Changing a minibinder against a HAD family hydrolase

The target is a HAD family hydrolase from Coriobacteriales.

Target sequence: MRELFDFLLDPQTAVVFDIDGVLAVYEFGTHCHSACPDADWETYVRAHDPYASTRPVPEIQHFVCAKGPTRVYACSVAADFEAPGKRDFVLANYDISPDHIRLVESKPQKMGFLQSVADDLALPRNRVALVEDTVKTLDAACEKGFATVHVTSFFGFGNQRPDA

Starting binder sequence: MILEKLYKVFESFAENVIRKQLDEEKYNKVKNYAKMLFENLFSPGAYSKIAIDILLYTIQEEMEEKLPEEAVEEFVEEMLKVMQ

Predicted structure:
Amino acid sequence: MRELFDFLLDPQTAVVFDIDGVLAVYEFGTHCHSACPDADWETYVRAHDPYASTRPVPEIQHFVCAKGPTRVYACSVAADFEAPGKRDFVLANYDISPDHIRLVESKPQKMGFLQSVADDLALPRNRVALVEDTVKTLDAACEKGFATVHVTSFFGFGNQRPDA
Amino acid sequence: MILEKLYKVFESFAENVIRKQLDEEKYNKVKNYAKMLFENLFSPGAYSKIAIDILLYTIQEEMEEKLPEEAVEEFVEEMLKVMQ
Repeated sequence: MRELFDFLLDPQTAVVFDIDGVLAVYEFGTHCHSACPDADWETYVRAHDPYASTRPVPEIQHFVCAKGPTRVYACSVAADFEAPGKRDFVLANYDISPDHIRLVESKPQKMGFLQSVADDLALPRNRVALVEDTVKTLDAACEKGFATVHVTSFFGFGNQRPDA
Repeated sequence: MILEKLYKVFESFAENVIRKQLDEEKYNKVKNYAKMLFENLFSPGAYSKIAIDILLYTIQEEMEEKLPEEAVEEFVEEMLKVMQ
């Protein structure tokens, strides 16, 4: 755990957070968090703000403050009607720069964004870390050479024992 | 004590609900995510439910069938009792 956060806090590491299930967490079983498209989903989002019912993760808030904004990003797949609520939630709850929030149309475009971060910062892929809740997405990023972290690891941030 | 209770609640849920639906590799991944979560959940307050929700979504992603609603409700209720 210490080795992980030493790596993530290293100035030469960029961290890219997913939004749904990572920065913004729904109660399990709600219709509005489903990854599966639903004919009612767009109507629901337009009638309600589903991001009014999500909660940020305090350990991630603390990490973002500790790392600082220059190499922290958020990236998520979002339809046009989801994008404003998703962006607003991140800006309201995390110290992440507005120009570091990228909403894309597909998972392949998410991988493209990870590569663009690596290119822009002149970093190798293994210095761009994706934080995700979806195991298949983490496996795909790992296969492409990116560093990967499951969101559950962040519940250890700030809870380190003093003399290990 | 709290950690042991969390493991007992999770193990009952895992053996009765999850084990039948996952191969050994995936089952071990889920158990490791639960272990990581439980060992770090000494931060009290409203965010304990956040961690349970993340764990349940992680488990559901590995399963083809939906988690039974009654089993999830019981699991959440028992986990929150332990976390109080």

Every structure and binding effect here is predicted by computer, not measured.

Do Y33F and I54F give the target a stronger partner than the starting binder?

Result: No, a far weaker one is predicted. Binder Tyr33 rests against target Val135 and His150, and binder Ile54 against the hydrophobic target residues Val25, Val151 and Phe155. The variant cannot be placed reliably. The missing hydroxyl or the bulkier ring at 54 could be responsible, and the starting binder remains the current lead.

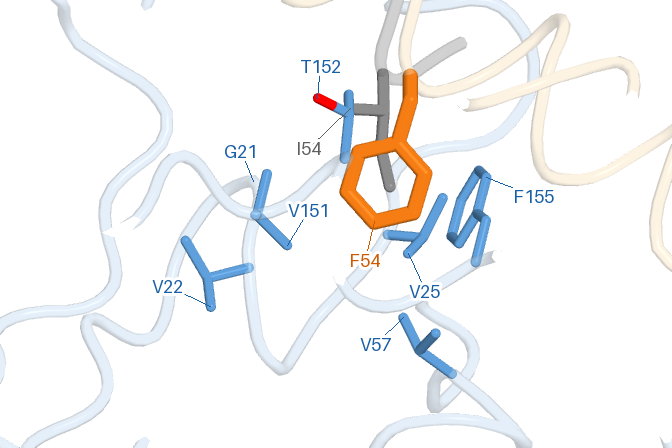
I54F near target Val25, Val151 and Phe155, with the old side chain gray, the new one orange and target residues blue. Only one of the repeated predictions is pictured each time, with dashes for its possible hydrogen bonds; the discussion ignores those that don't recur across predictions.

Is the A51I, D53E, E62D, V72W variant a tighter or a looser binder than the current lead?

Result: Far looser in the prediction, with no dependable pose. In the current lead, binder Ala51 meets target Phe155, and binder Asp53 hydrogen-bonds to the backbone of target Phe28. Binder Val72 also touches that phenylalanine, while binder Glu62 grazes target Val135. Larger side chains may crowd these sites.

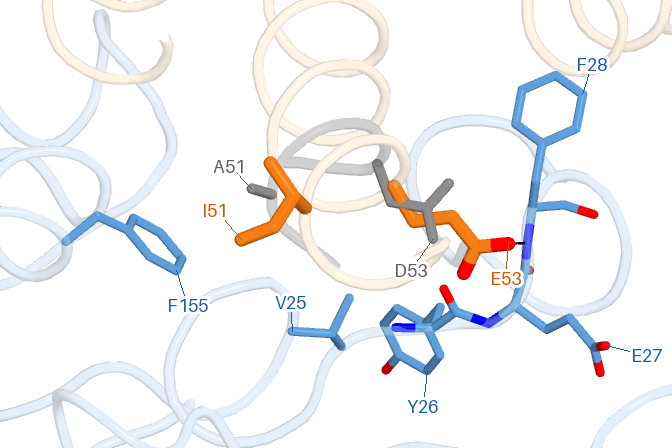
D53E and A51I with target Glu27, Phe28 and Phe155.

Gain, loss or no change from M1S, I50V, D53N and L67A?

Result: A predicted loss, and the placement becomes uncertain. Binder Met1 has no lasting contact, but binder Ile50 lies against target Val25 and Arg55, and binder Asp53 and Leu67 against target Phe28. Trimming hydrophobic side chains or removing the aspartate's charge could explain it.

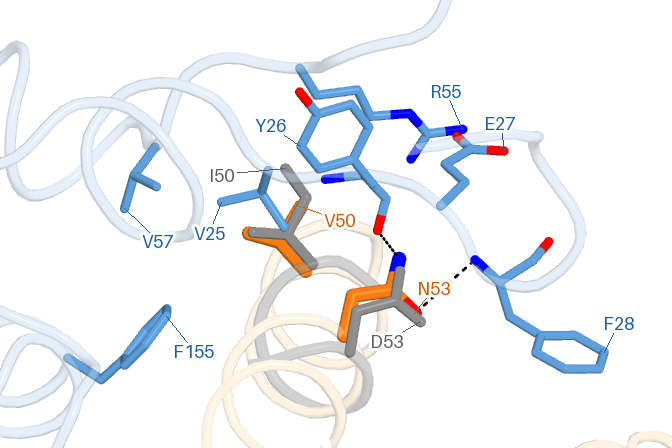
D53N and I50V with target Val25, Phe28 and Arg55.

Is the N40P, L56A, L67H, V72Y variant worse at binding than the current lead?

Result: Yes, it is predicted to be far worse, without a reliable pose. Binder Asn40 touches target Phe155 and Gly156 from helix 2, which proline may distort. The other changes all alter binder residues gathered around target Phe28, so the blame cannot be assigned.

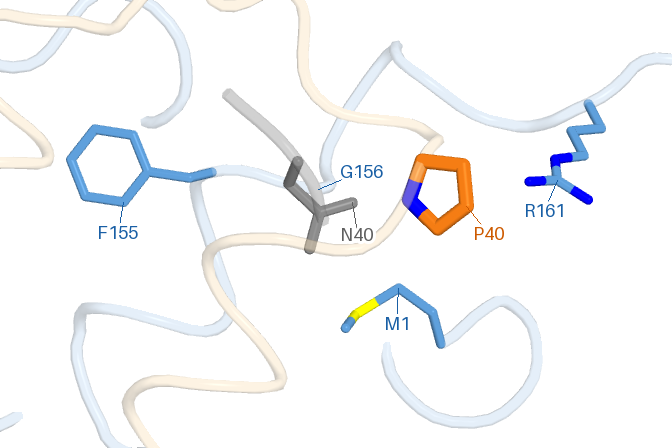
N40P laid onto the earlier design's pose, near target Phe155 and Gly156.

Do I50E and T58A hurt binding?

Result: No, they are predicted to help greatly, and this becomes the current lead. In helix 3, binder Glu50 forms a salt bridge with target Arg55, whose charge isoleucine could not complement, and touches target Pro58. Binder Ala58 gives up threonine's hydrogen bond to target His150. The pose shifts, and binder Tyr33 now hydrogen-bonds to that histidine and to the backbone of target Asp133. Both the charge pair and the rearrangement plausibly contribute.

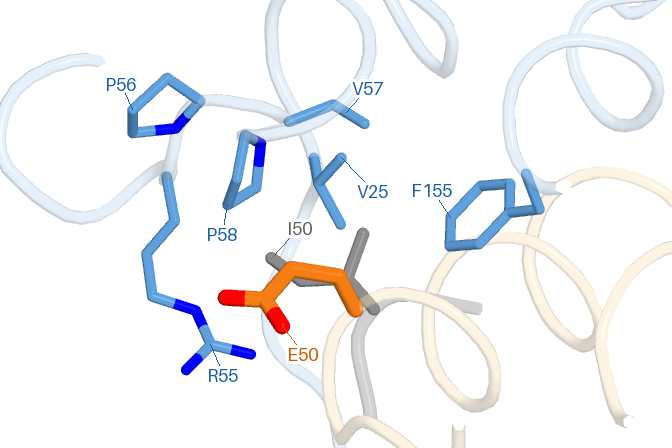
I50E with target Val25, Arg55 and Pro58.

Could you check whether Y33R, K49L and E50D make a stronger partner than the current lead?

Result: No, a much weaker one is predicted, with no settled placement. The changes remove binder Tyr33, with its new hydrogen bonds, and binder Lys49, which forms a salt bridge with target Glu27. Binder Asp50 keeps the negative charge but may be too short to pair well with target Arg55.

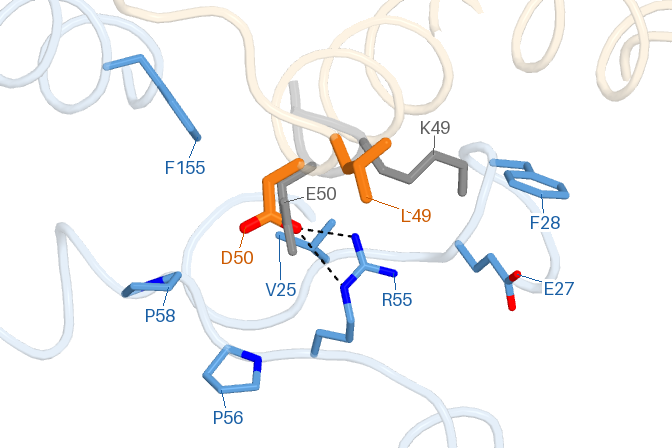
E50D and K49L with target Glu27, Phe28 and Arg55.

With Y33L and Y57V, is binding tighter or looser than in the current lead?

Result: Far looser, as modelled, and the pose shifts. Binder Leu33 still touches target Val135 but cannot make tyrosine's hydrogen bonds. Binder Tyr57 spreads across target Asp20, Gly21, Tyr26, Phe28 and Asp133, whereas valine only brushes the last two. Smaller aliphatic groups seem poor substitutes for at least one of these tyrosines.

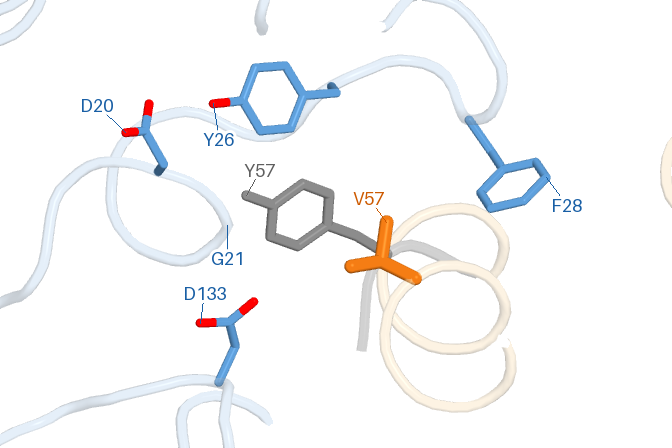
Y57V with target Tyr26, Phe28 and Asp133.

Do L56I and Y57R bring a gain, a loss or no change?

Result: A large predicted loss. Binder Ile56 touches target Phe28 as leucine does. Binder Arg57 gains a salt bridge with target Asp133 but loses the tyrosine's contact with target Tyr26 and Phe28. This suggests that a new charge pair does not repay the lost aromatic packing.

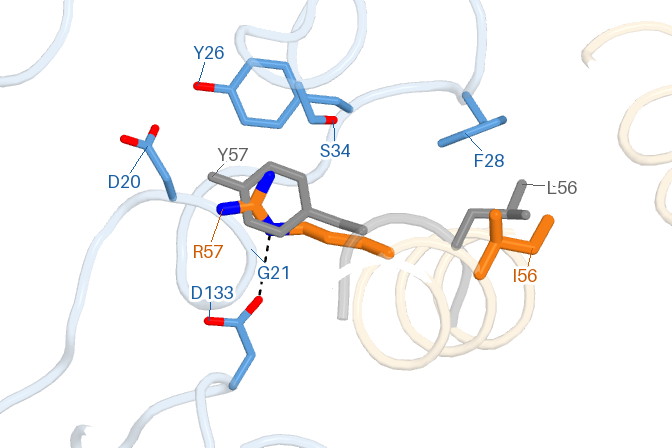
Y57R and L56I with target Tyr26, Phe28 and Asp133.

Does the N40S, Q60F variant bind worse than the current lead?

Result: Yes, worse by prediction. Binder Ser40 still touches target Thr152 but lacks asparagine's hydrogen bond to it. Binder Phe60 settles against target Phe28, which glutamine only skims, while binder Tyr57 loses contact with that ring. The missing bond or the exchange of packing partners could be the cost.

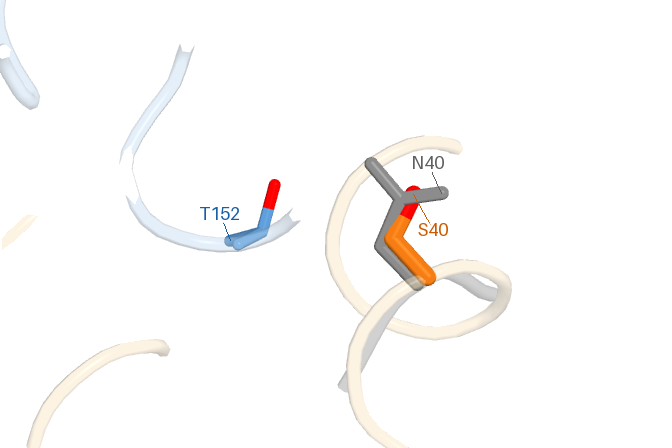
N40S beside target Thr152.

Is binding hurt by N40Y, E50R, Y57P and E61M?

Result: Yes, predicted binding suffers badly, and no clear pose emerges. Binder Arg50 would face target Arg55 with a like charge, binder Pro57 removes a ring and may kink helix 3, and binder Tyr40 may crowd target Thr152. Any relief from removing binder Glu61, close to the similarly charged target Asp133, appears outweighed.

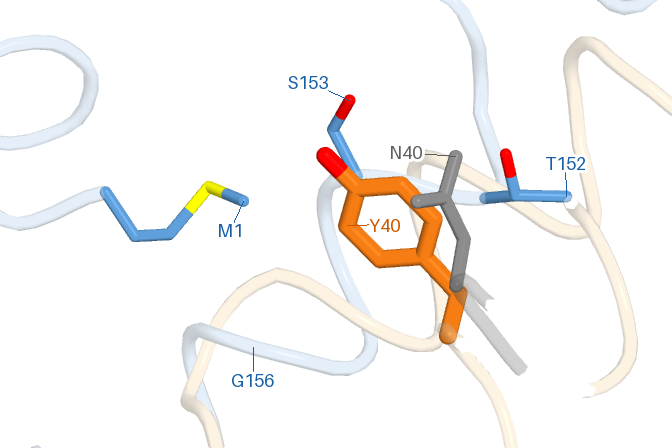
N40Y laid onto the earlier design's pose, near target Thr152, Ser153 and Gly156.

Would N40H, L41V and Y57L give the target a stronger partner than the current lead?

Result: No, a far weaker one is expected, and its position is uncertain. In the current lead, binder Asn40 hydrogen-bonds to target Thr152, and binder Leu41 lies against target Thr152 and Phe155. Losing the broad ring of binder Tyr57 is again a suspect, though it is not tested alone.

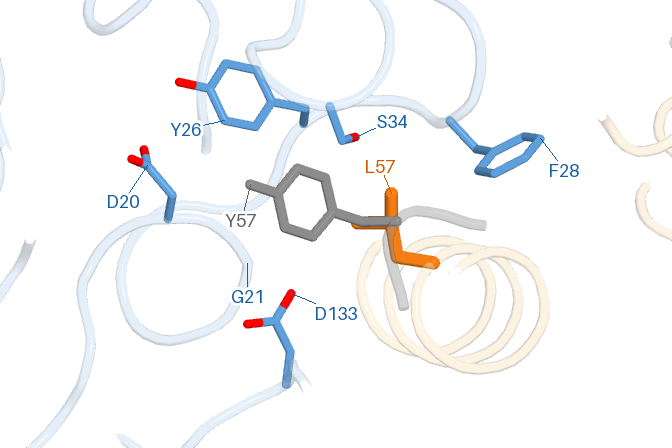
Y57L with target Tyr26, Phe28 and Asp133.

Relative to the current lead, is the E50D, I54N, E61H, E62A variant tighter or looser?

Result: Much looser by computation, with no trustworthy pose. Binder Asn54 would put a polar amide against target Val25 and Phe155, and binder Asp50 shortens the reach toward target Arg55. These seem likelier causes than losing binder Glu61 and Glu62, which make little favorable contact.

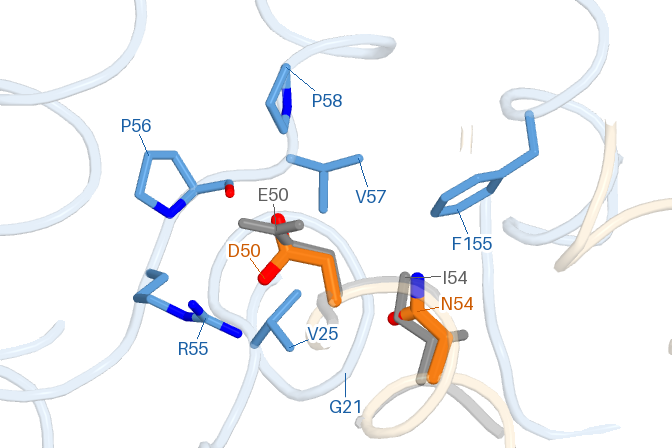
I54N and E50D laid onto the earlier design's pose, near target Val25, Arg55 and Phe155.

Gain, loss or no change from P44A, Q60R, K66Y and M83L?

Result: A predicted gain, and all four changes enter the current lead. In a shifted pose, binder Ala44 reaches target Phe155 and binder Leu83 reaches target Phe28, where their predecessors make no lasting contact. Binder Arg60 lies against target Ala35, while binder Tyr66 loses lysine's faint touch on target Cys36 and Asp38. Added hydrophobic contact may help, but no single change can claim the credit.

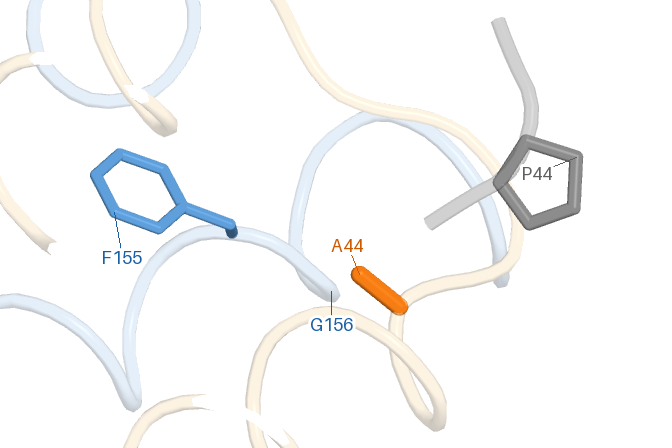
P44A near target Phe155 and Gly156, with the old binder laid onto the new pose.

Is the I2L, E39D, G45N variant worse at binding than the current lead?

Result: No, it is predicted to be better, and it becomes the current lead. None of these binder positions steadily touches the target before or after, so their contacts do not explain the gain. Elsewhere, binder Ala46 gains contact with target Phe155 and binder Glu50 with target Val25, while hydrogen bonds from the backbone of binder Ala46 and Ser48 disappear.

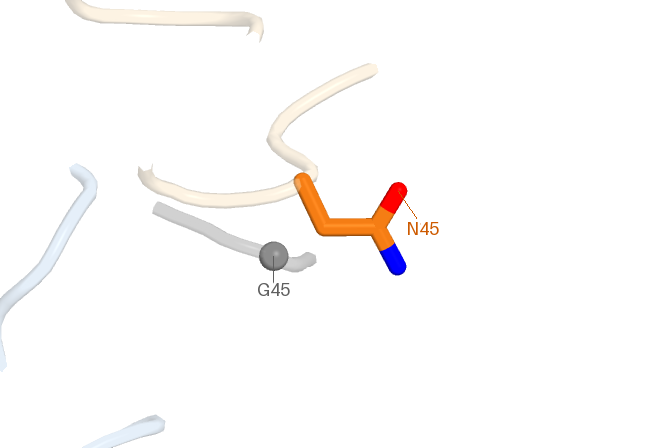
G45N, with no target residue near enough to be drawn.

Do E50K, I54F, A58R and E65V hurt binding?

Result: Yes, severely in the prediction, leaving the pose unresolved. Binder Glu50 and Glu65 form salt bridges with target Arg55 and Lys136, respectively, and neither replacement can do so. Binder Phe54 may also overfill the hydrophobic patch, and binder Arg58 adds bulk near target Asp133 and His150.

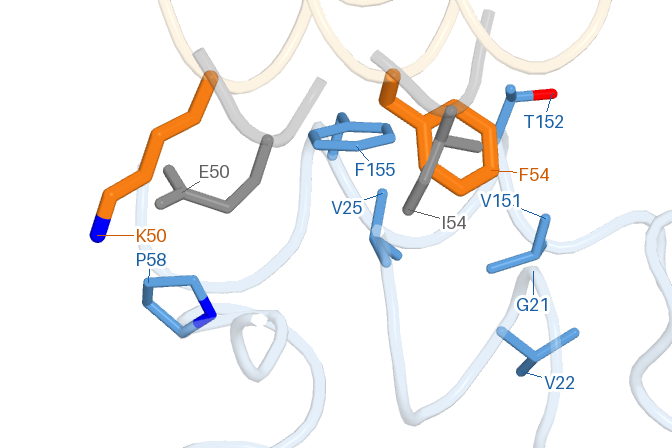
I54F and E50K with target Val25, Pro58, Val151 and Phe155.

Can you tell whether L37F, L41V, E61S and V76A make a stronger partner than the current lead?

Result: No, a roughly equivalent one is predicted, so the current lead stays. Binder Phe37 keeps contact with target His150 but loses target Thr152, and binder Val41 keeps target Thr152 but loses target Phe155. Binder Ser61 drops a hydrogen bond to target Thr134, while binder Ala76 still meets target Phe28. Binder Tyr33 also loses its hydrogen bonds. The contacts do not explain why this costs so little, and they caution against treating those bonds as essential.

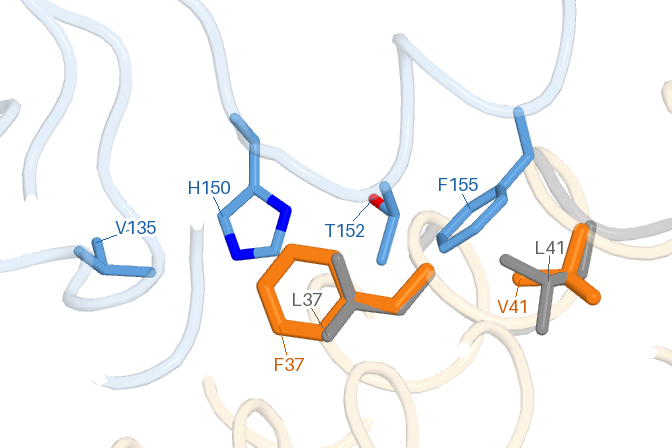
L37F and L41V with target His150, Thr152 and Phe155.

The best design carries I2L, E39D, P44A, G45N, I50E, T58A, Q60R, K66Y and M83L. It is predicted to bind far better than the start, with a confidently modelled interface.

Final sequence: MLLEKLYKVFESFAENVIRKQLDEEKYNKVKNYAKMLFDNLFSANAYSKEAIDILLYAIREEMEEYLPEEAVEEFVEEMLKVLQ

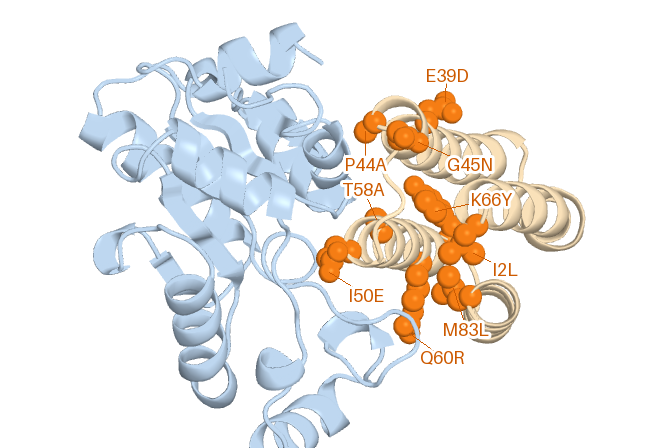
The final complex, with the target pale blue, the binder pale orange and side chains that differ from the start as orange spheres.

What does this target want from a binder? The predictions favor an interface carried by binder helices 2 and 3, with moderate or small hydrophobic side chains on the target's Val25, Val151 and Phe155 patch: isoleucine at binder position 54 and alanine at 44, 46 and 51. They favor binder Tyr57 against target Tyr26 and Phe28, with binder Leu56 and hydrophobic helix 4 residues also covering the latter, and binder Tyr33 beside target Val135 and His150. Among polar contacts, they favor binder Glu50 opposite target Arg55, together with a small binder Ala58. The best design also pairs binder Lys49 with target Glu27, binder Glu65 with target Lys136, and binder Asn40 with target Thr152.

Because the changes all come in groups, the warnings are inferences. The predictions favor avoiding a positive charge or a shorter acid at binder position 50, a bulky or polar residue at 54, loss of the tyrosines at 33 and 57, and proline within the contacting helices. Binder positions 37, 41, 61 and 76 appear more tolerant.